# Fitting a helical minibinder to an LppP/LprE lipoprotein

How does a helix grip a surface made largely of loops? On this LppP/LprE family lipoprotein from Glutamicibacter, the site mixes glycine, alanine, serine and threonine with scattered aromatic and acidic residues. Small residues offer little hydrophobic surface but leave backbone groups accessible, so a binder has to balance shape, hydrogen bonding and charge.

Target sequence: MAPTKPTPTVTKSSKPAQPSCGPKLTSGALTQLATKLPAPKISTGEIMDWKWDAEYADPSTYDECAALSWVTFPIEGATGSSPYIIALFHKGKYLGVATRTTFGFFPQVVRVDDAQLKVTYTYAKDGDSNAGASGRAVSTYSWDLNTQSVKHHGAFPPGYAQ

Starting binder, 76 residues: MSSRREELEEELKRYLKEYYKKYLEARENPEFEEELVEAAEELREFAEENDFDDEKSLDMIEDLDDLIEYYRRKRR

Predicted starting complex, target first:
């Protein structure tokens, strides 16, 4: 059963959203992005031949109209301590990733405002199990209009090779 | 090359997906922790019984054992 024609309810033109917004993120575009992300680089500096899993990347964090938005990808076969990568976008344009090294543990990312994210990275302290990892490192990422780039402030998990 | 190995690899993917779904649910809601442990146990057993012994699989099993132990201790 097909709907009749999706028709805008507004008499103005069918122009796209405001010119400052980018395209919506289709599932195909998300899958293509996963193949182009940098390979996981673990804390030792070793680059792993693991693939990013677009099926389990949550696209609802993407916002084509936001100065800064994100999508977090797990690897295929992710566990609680496996690597994750955070892809960053400015109004739908892919900017690259939040970190050169891919940290283990699922990062908590929250939107502070249109142009700023707060990321809480988890790490295992001495004596922690992976499942009970209690370490937290808080970073912020902000879109800077003057430099047209992302600025980072805050901490990364200890032992991070830069 | 065997079709049997491909079948095992597809089945492993199904176990991995079930585990990861439960992992995400349990992060938000402790009532799913028992289901997470069960999924972790099933995945671990399947991988070990079918000789998934490449480096990534062995790392996975170690991480699953860690998780199972953590939640068993938490519940005691």
């Amino acid at each position: 059963m097909a709907p009749t024609k999706p028709t805008p309810t507004v008499t103005k033109s069918s122009k796209p959203a405001q010119p400052s917004c980018g395209p919506k993120l289709t599932s195909g575009a998300l899958t293509q992005l996963a193949t182009k992300l940098p390979a996981p680089k673990i804390s030792t500096g070793e680059i792993m031949d693991w693939k990013w899993d677009a099926e389990y990347a949550d696209p609802s964090t993407y916002d084509e109209c936001a100065a800064l938005s994100w999508v977090t990808f797990p690897i295929e076969g992710a566990t609680g301590s496996s690597p994750y990568i955070i892809a960053l976008f400015h109004k739908g344009k892919y900017l690259g990733v939040a970190t050169r090294t891919t940290f283990g543990f699922f990062p908590q990312v929250v939107r502070v405002d249109d142009a700023q994210l707060k990321v809480t990275y988890t790490y295992a302290k001495d004596g922690d199990s992976n499942a009970g990892a209690s370490g937290r490192a808080v970073s912020t990422y902000s879109w800077d209009l003057n430099t047209q780039s992302v600025k980072h402030h805050g901490a990364f998990p200890p032992g991070y090779a830069q | 090359m065997s079709s049997r190995r491909e079948e095992l690899e597809e089945e492993l993917k199904r176990y991995l997906k079930e585990y990861y779904k439960k992992y995400l649910e349990a992060r938000e809601n402790p009532e799913f922790e028992e289901e997470l442990v069960e999924a972790a146990e099933e995945l671990r057993e399947f991988a070990e019984e079918n000789d998934f012994d490449d480096e990534k699989s062995l790392d996975m099993i170690e991480d699953l054992d860690d998780l199972i132990e953590y939640y068993r201790r938490k519940r005691r």

All structures here, and all effects on binding, are judgments from a structure prediction model rather than measurements. The binder meets the target with helices 1 and 3. Each round makes one or more substitutions in the reference, the best design so far, and is compared with it.

## Helix 3 and the target's loops

Round 1. Problem: What happens on changing binder lysine 56 to tyrosine, in helix 3?

Solution: Predicted affinity rises, and the variant becomes the reference. The lysine lies against target Trp50 and hydrogen-bonds to the backbone of target Glu76. Tyrosine keeps the Trp50 contact, rests on target Gly77 and bonds to that backbone instead. A flat ring with a polar tip plausibly suits a glycine surface, although binder Asp63 loses some packing against target Thr79.

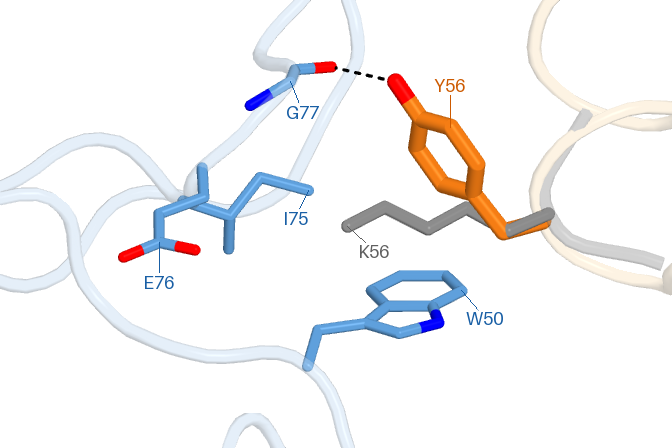
Lysine 56 to tyrosine near target Trp50, Glu76 and Gly77, with the old side chain gray, the new one orange and target residues blue. Dashes in these pictures mark polar contacts in a single prediction; the discussion ignores those that don't recur across predictions.

Round 2. Problem: Further along helix 3, how does binder leucine 67 to phenylalanine fare?

Solution: Predicted affinity falls sharply, and the substitution is dropped. Leucine rests against target Ala131, whereas with phenylalanine the model cannot place the binder reliably. The rigid ring may be too large for this spot.

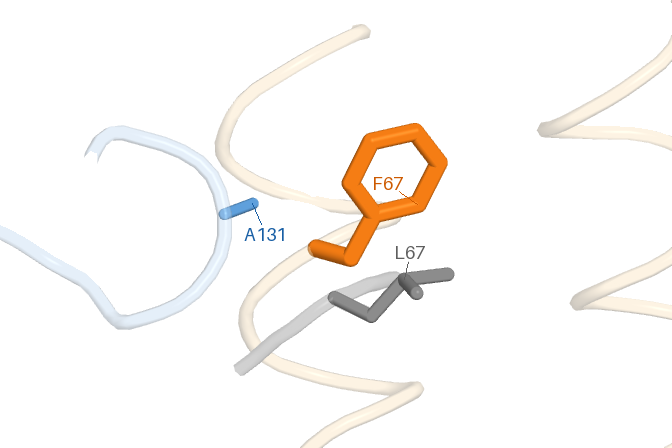
Leucine 67 to phenylalanine beside target Ala131.

Round 3. Problem: What follows from reversing a charge in helix 3, binder aspartate 59 to arginine?

Solution: The substitution is predicted to be helpful and joins the reference. Aspartate only grazes target Trp50, while arginine lies against it, perhaps because a long, positive side chain suits an aromatic face. Binder Asp63 also regains its packing with target Thr79 and adds hydrogen bonds to the backbone of target Gly80 and Ser81.

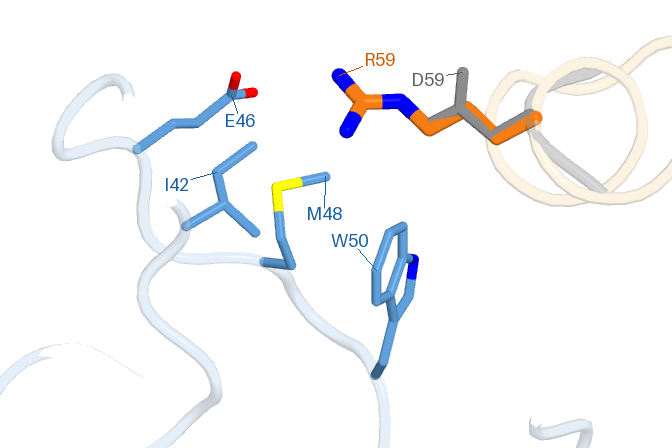
Aspartate 59 to arginine near target Glu46, Met48 and Trp50.

Round 4. Problem: What is the effect of binder glutamate 55 to proline, also in helix 3?

Solution: The variant is inferior by the score and is set aside. The glutamate sits near the like charge of target Glu46, and proline makes no lasting target contact. Removing a repulsion sounds useful, but proline lacks a backbone NH and restricts the chain, which may cost more than it saves.

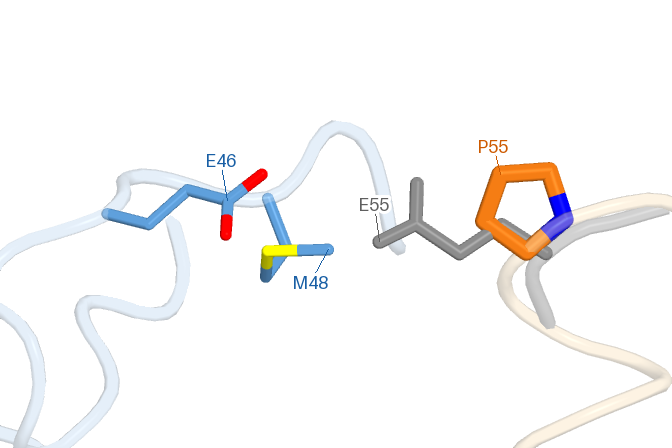
Glutamate 55 to proline near target Glu46 and Met48.

## The face shared by helices 1 and 3

Round 5. Problem: How does the binder respond to tyrosine 20 to leucine in helix 1, together with aspartate 63 to asparagine in helix 3?

Solution: The pair is predicted to be very harmful, and neither is kept. Binder Tyr20 nestles against target Tyr56, Pro74 and Ala78, while binder Asp63 hydrogen-bonds to target Thr79, Gly80, Ser81 and Asn130. With the ring and the charge both gone, no dependable arrangement emerges. Either loss could be responsible.

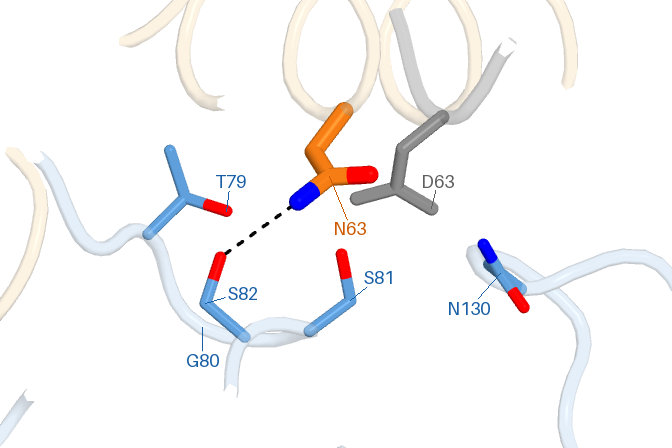
Aspartate 63 to asparagine among target Thr79, Gly80, Ser81 and Asn130.

Round 6. Problem: What comes of binder lysine 21 to arginine in helix 1, combined with isoleucine 61 to alanine in helix 3?

Solution: This variant is superior by the score, so both substitutions enter the reference. Position 21 only brushes target Tyr56 before and after, and position 61 has no stable target contact in either form. Elsewhere, binder Glu55 now meets target Met48, and binder Met60 settles against target Thr79. The helices may sit a little differently, but the direct contacts do not explain the gain, and neither substitution can be credited alone.

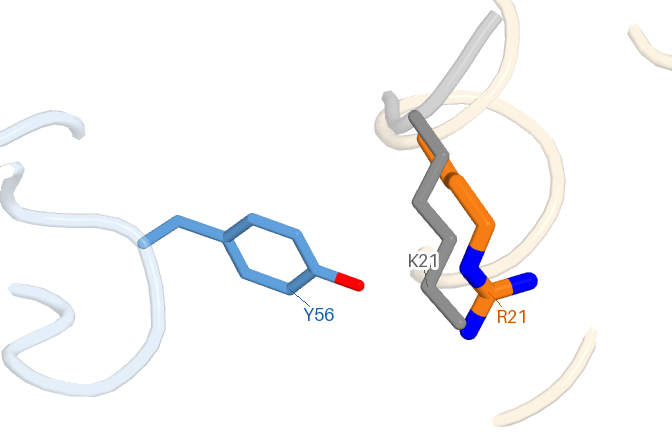
Lysine 21 to arginine beside target Tyr56.

Round 7. Problem: What if the binder takes tyrosine 19 to asparagine in helix 1, along with glutamate 55 to proline?

Solution: Predicted affinity falls steeply, and the reference stands. Binder Tyr19 had covered target Thr79, and binder Glu55 had touched target Met48, but the variant's position on the target is uncertain. Proline was already unfavorable in round 4, so this pair cannot reveal what asparagine does.

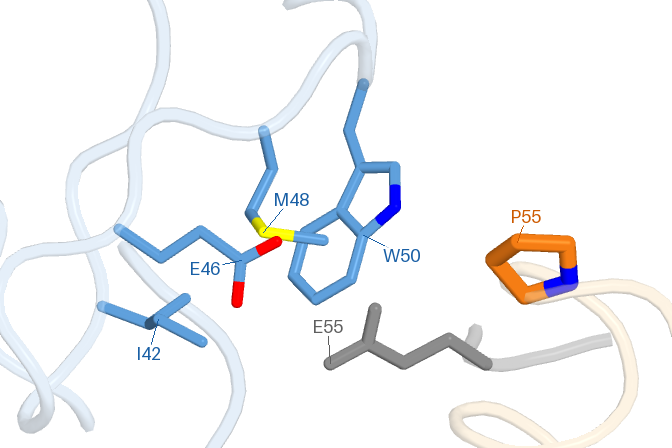
Glutamate 55 to proline, with the variant laid onto the earlier design's pose, near target Glu46, Met48 and Trp50.

Round 8. Problem: And what does binder tyrosine 19 to asparagine do alone?

Solution: It is far inferior by the score and is discarded. Again the model finds no convincing placement, so this substitution could account for the previous result without the proline. A short, polar amide probably cannot replace the broad ring against target Thr79.

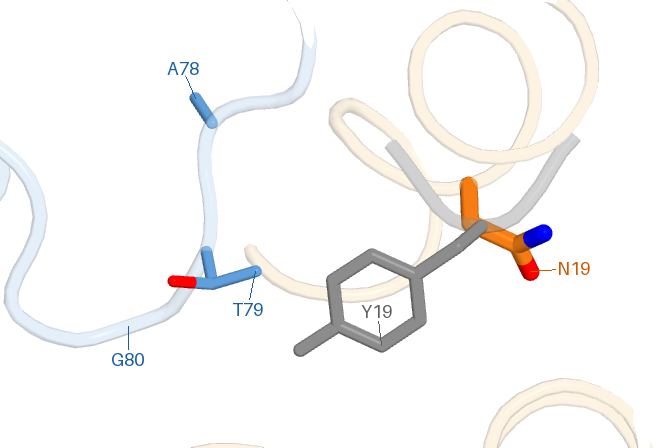
Tyrosine 19 to asparagine near target Ala78, Thr79 and Gly80.

Round 9. Problem: Binder Met60 meets the same target threonine from helix 3, so how does methionine 60 to threonine fare?

Solution: The change is predicted to be strongly harmful and is not kept. The shorter side chain only skims target Gly77 and Thr79. Binder Asp63 loses its bonds to the backbone of target Gly80 and Ser81, and binder Glu55 leaves target Met48. A new bond from binder Tyr56 to the backbone of target Glu76 does not compensate. Methionine's reach seems to help seat its neighbors.

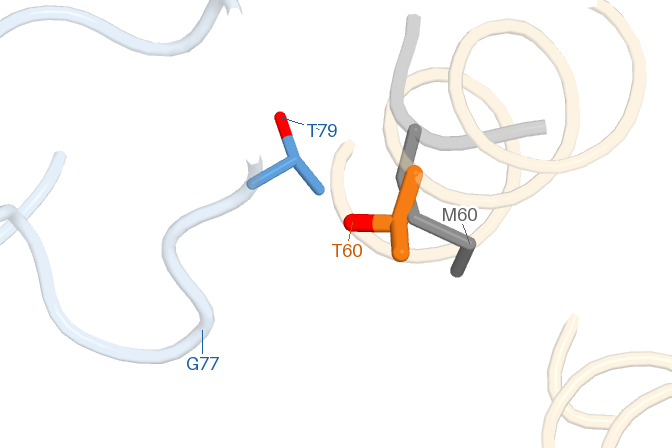
Methionine 60 to threonine near target Gly77 and Thr79.

Round 10. Problem: In helix 1, what results from binder arginine 27 to isoleucine?

Solution: Predicted affinity falls, and arginine stays. It lies against target Phe106, while isoleucine makes no persistent contact. A hydrophobic residue might seem a natural partner for phenylalanine, but this one is probably too short to reach it.

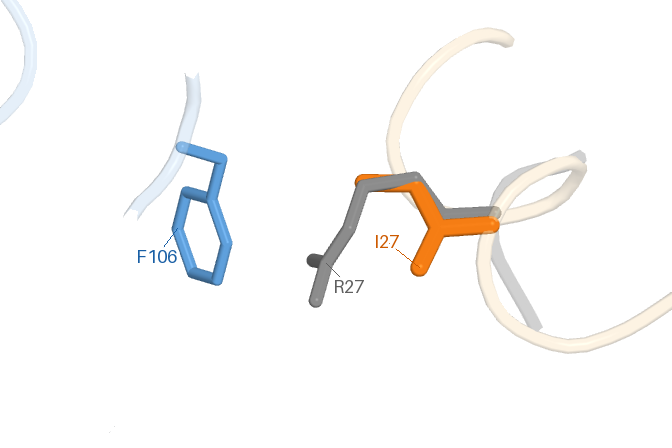
Arginine 27 to isoleucine beside target Phe106.

Round 11. Problem: How does binder leucine 67 to isoleucine compare with the reference?

Solution: It is predicted to be harmless but no better, so leucine is retained. Isoleucine trades firm contact with target Ala131 for glancing ones with that residue and target Thr79, while binder Tyr19 gains a hydrogen bond to the Thr79 backbone. Together with round 2, this suggests that size matters more here than branching.

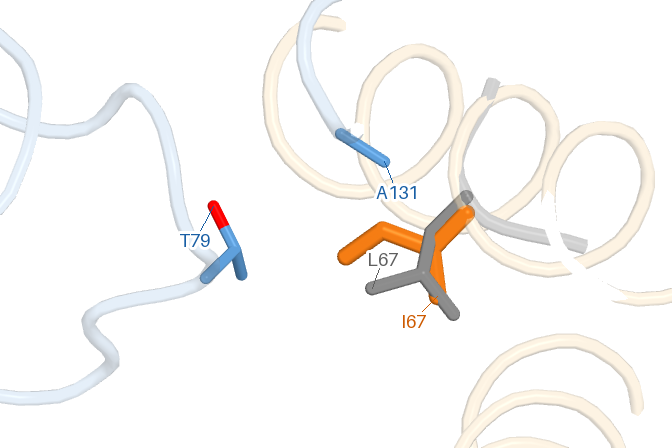
Leucine 67 to isoleucine near target Thr79 and Ala131.

Round 12. Problem: What is the consequence of binder lysine 17 to leucine, in helix 1?

Solution: A large fall in predicted affinity rules it out. Lysine forms a salt bridge with target Glu55 and leans on target Tyr56, and the leucine variant cannot be placed with confidence. Leucine offers hydrophobic surface but no charge, so the ion pair is the likely missing piece.

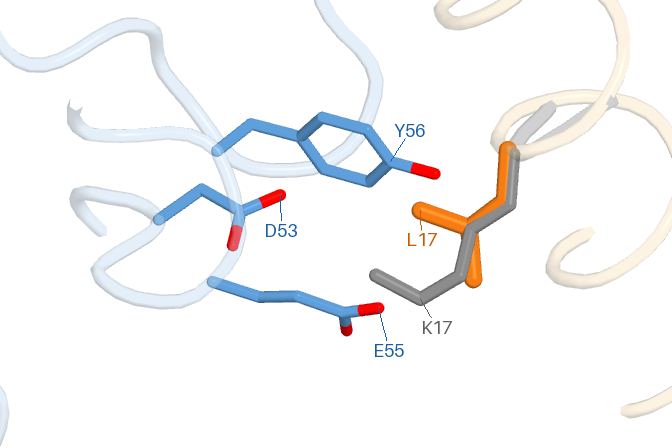
Lysine 17 to leucine, with the variant laid onto the earlier design's pose, near target Asp53, Glu55 and Tyr56.

## Along the length of helix 3

Round 13. Problem: What happens with binder aspartate 63 to glutamate, which keeps the charge and adds a methylene?

Solution: By the score it is far inferior, and aspartate remains. Glutamate preserves the hydrogen bonds to target Thr79, Gly80 and Ser81 but loses the one to target Asn130, and binder Met60 comes away from Thr79. Aspartate's length appears to let it bridge both target loops without disturbing the nearby packing.

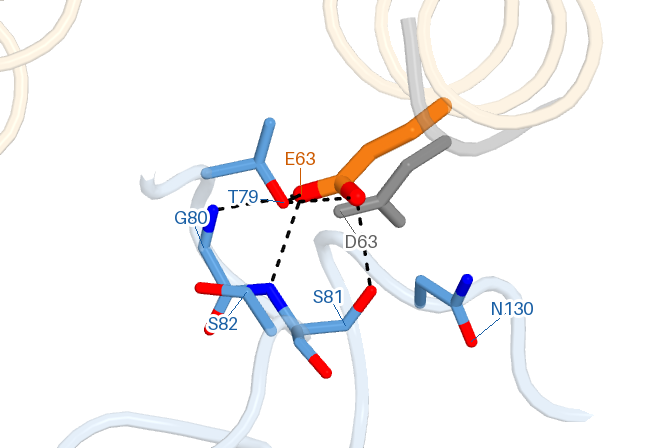
Aspartate 63 to glutamate among target Thr79, Gly80, Ser81 and Asn130.

Round 14. Problem: Where does binder tyrosine 56 to leucine lead?

Solution: Predicted affinity falls markedly, so tyrosine is kept. Leucine still touches target Trp50 but gives up both the packing and the backbone hydrogen bond at target Gly77. Binder Glu55 also loses target Met48. Hydrophobic contact with Trp50 alone seems insufficient.

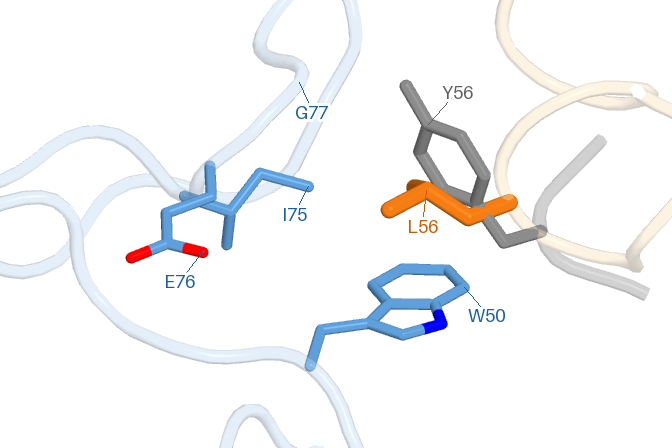
Tyrosine 56 to leucine near target Trp50, Glu76 and Gly77.

Round 15. Problem: Near the binder's C-terminus, what does arginine 75 to tryptophan do?

Solution: Predicted affinity is essentially unchanged, and the reference stays as it is. Neither side chain engages the target consistently, which probably explains why so large a chemical change matters so little.

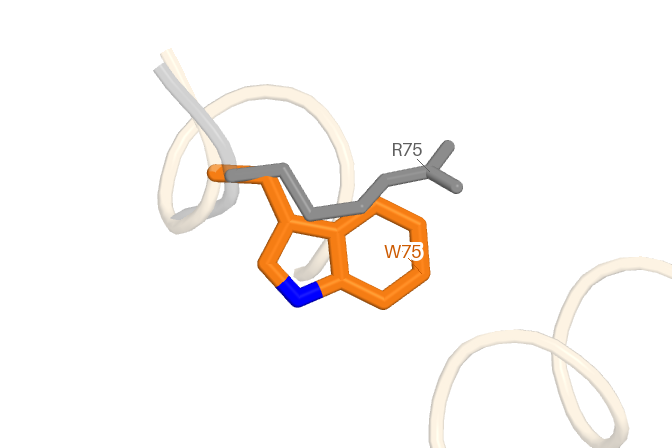
Arginine 75 to tryptophan, with no target residue close enough to be drawn.

Round 16. Problem: How does binder tyrosine 56 to tryptophan turn out?

Solution: The substitution is predicted to be harmful, though less so than leucine, and is not adopted. Tryptophan touches target Trp50, Glu76 and Gly77, but its hydrogen bond goes to the Glu76 backbone, as the original lysine's did. Of the residues tried here, only tyrosine bonds to the Gly77 backbone, so that geometry may count for more than added surface.

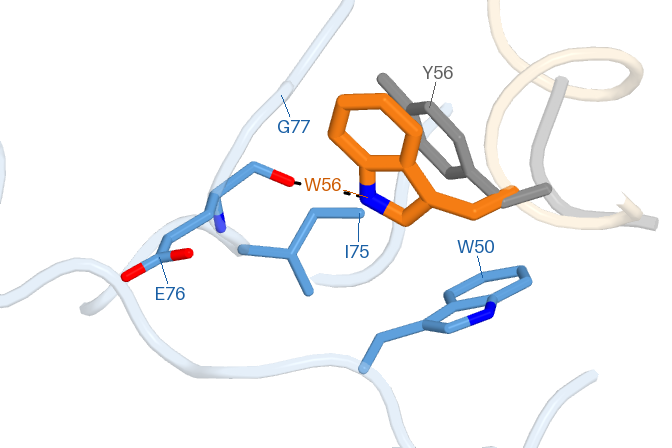
Tyrosine 56 to tryptophan near target Trp50, Glu76 and Gly77.

Round 17. Problem: What about binder aspartate 63 to tyrosine?

Solution: This is predicted to be severely harmful and is rejected. Aspartate bonds to target Thr79, Gly80, Ser81 and Asn130, whereas the tyrosine variant yields no trustworthy complex. A bulky, neutral ring presumably cannot fit where even glutamate is a poor match.

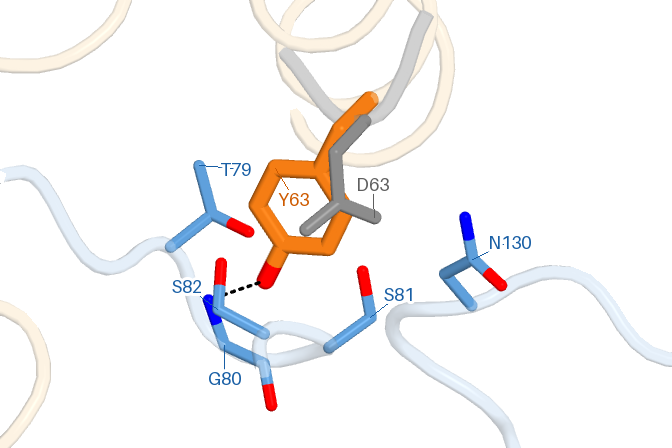
Aspartate 63 to tyrosine among target Thr79, Gly80, Ser81 and Asn130.

Round 18. Problem: What follows from binder aspartate 66 to proline?

Solution: The variant is much inferior by the score and is not carried forward. Aspartate sits against target Ser129 and Asn130 and hydrogen-bonds to the backbone of Asn130 and Ala131. With proline the binder's placement becomes unreliable. Proline cannot make those side-chain bonds and may also bend the helix, and the two explanations cannot be separated here.

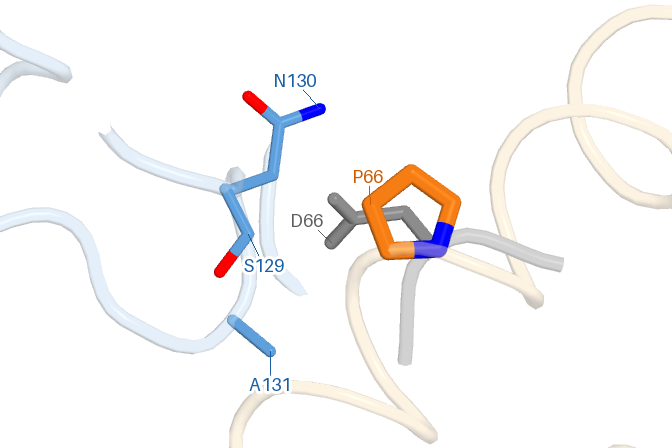
Aspartate 66 to proline, with the variant laid onto the earlier design's pose, near target Ser129, Asn130 and Ala131.

## What this target wants from a binder

The best design overall is the reference from round 6. It carries lysine 21 to arginine, lysine 56 to tyrosine, aspartate 59 to arginine and isoleucine 61 to alanine. Its predicted affinity is far above that of the starting binder, and its interface is modelled with confidence.

Final sequence: MSSRREELEEELKRYLKEYYRKYLEARENPEFEEELVEAAEELREFAEENDFDDEYSLRMAEDLDDLIEYYRRKRR

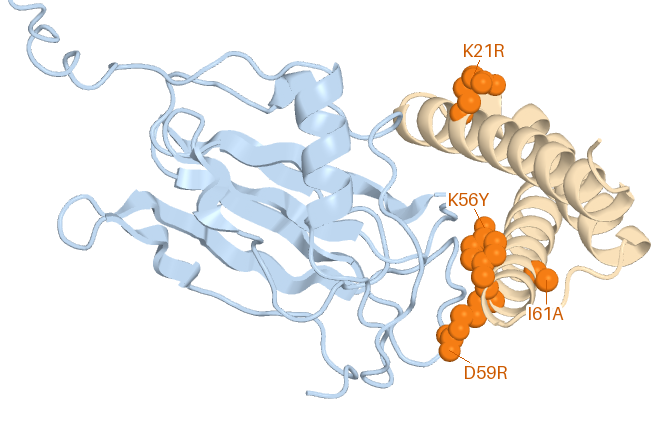
The whole final complex, with the target pale blue, the binder pale orange and the side chains that differ from the start as orange spheres.

The predictions favor a binder that surrounds the target loop from Gly77 to Ser81. On helix 3, they prefer a short carboxylate at 63 to link that loop to target Asn130, and a long, flexible methionine at 60 against target Thr79. Binder Tyr56 and Arg59 cover target Trp50, with the tyrosine also bonding to the target Gly77 backbone. Toward target Ala131, the preferred residues are aspartate at 66 and a medium-sized aliphatic side chain at 67.

On helix 1, the predictions favor a positive charge at 17 for target Glu55, a tyrosine ring at 19 for target Thr79, and arginine's reach at 27 for target Phe106. Binder Tyr20 is well packed, though it is never tested alone.

The changes they disfavor are proline at 55 or 66, extra bulk at 56, 63 or 67, and shorter side chains that give up contact at 17, 19, 27, 56 or 60.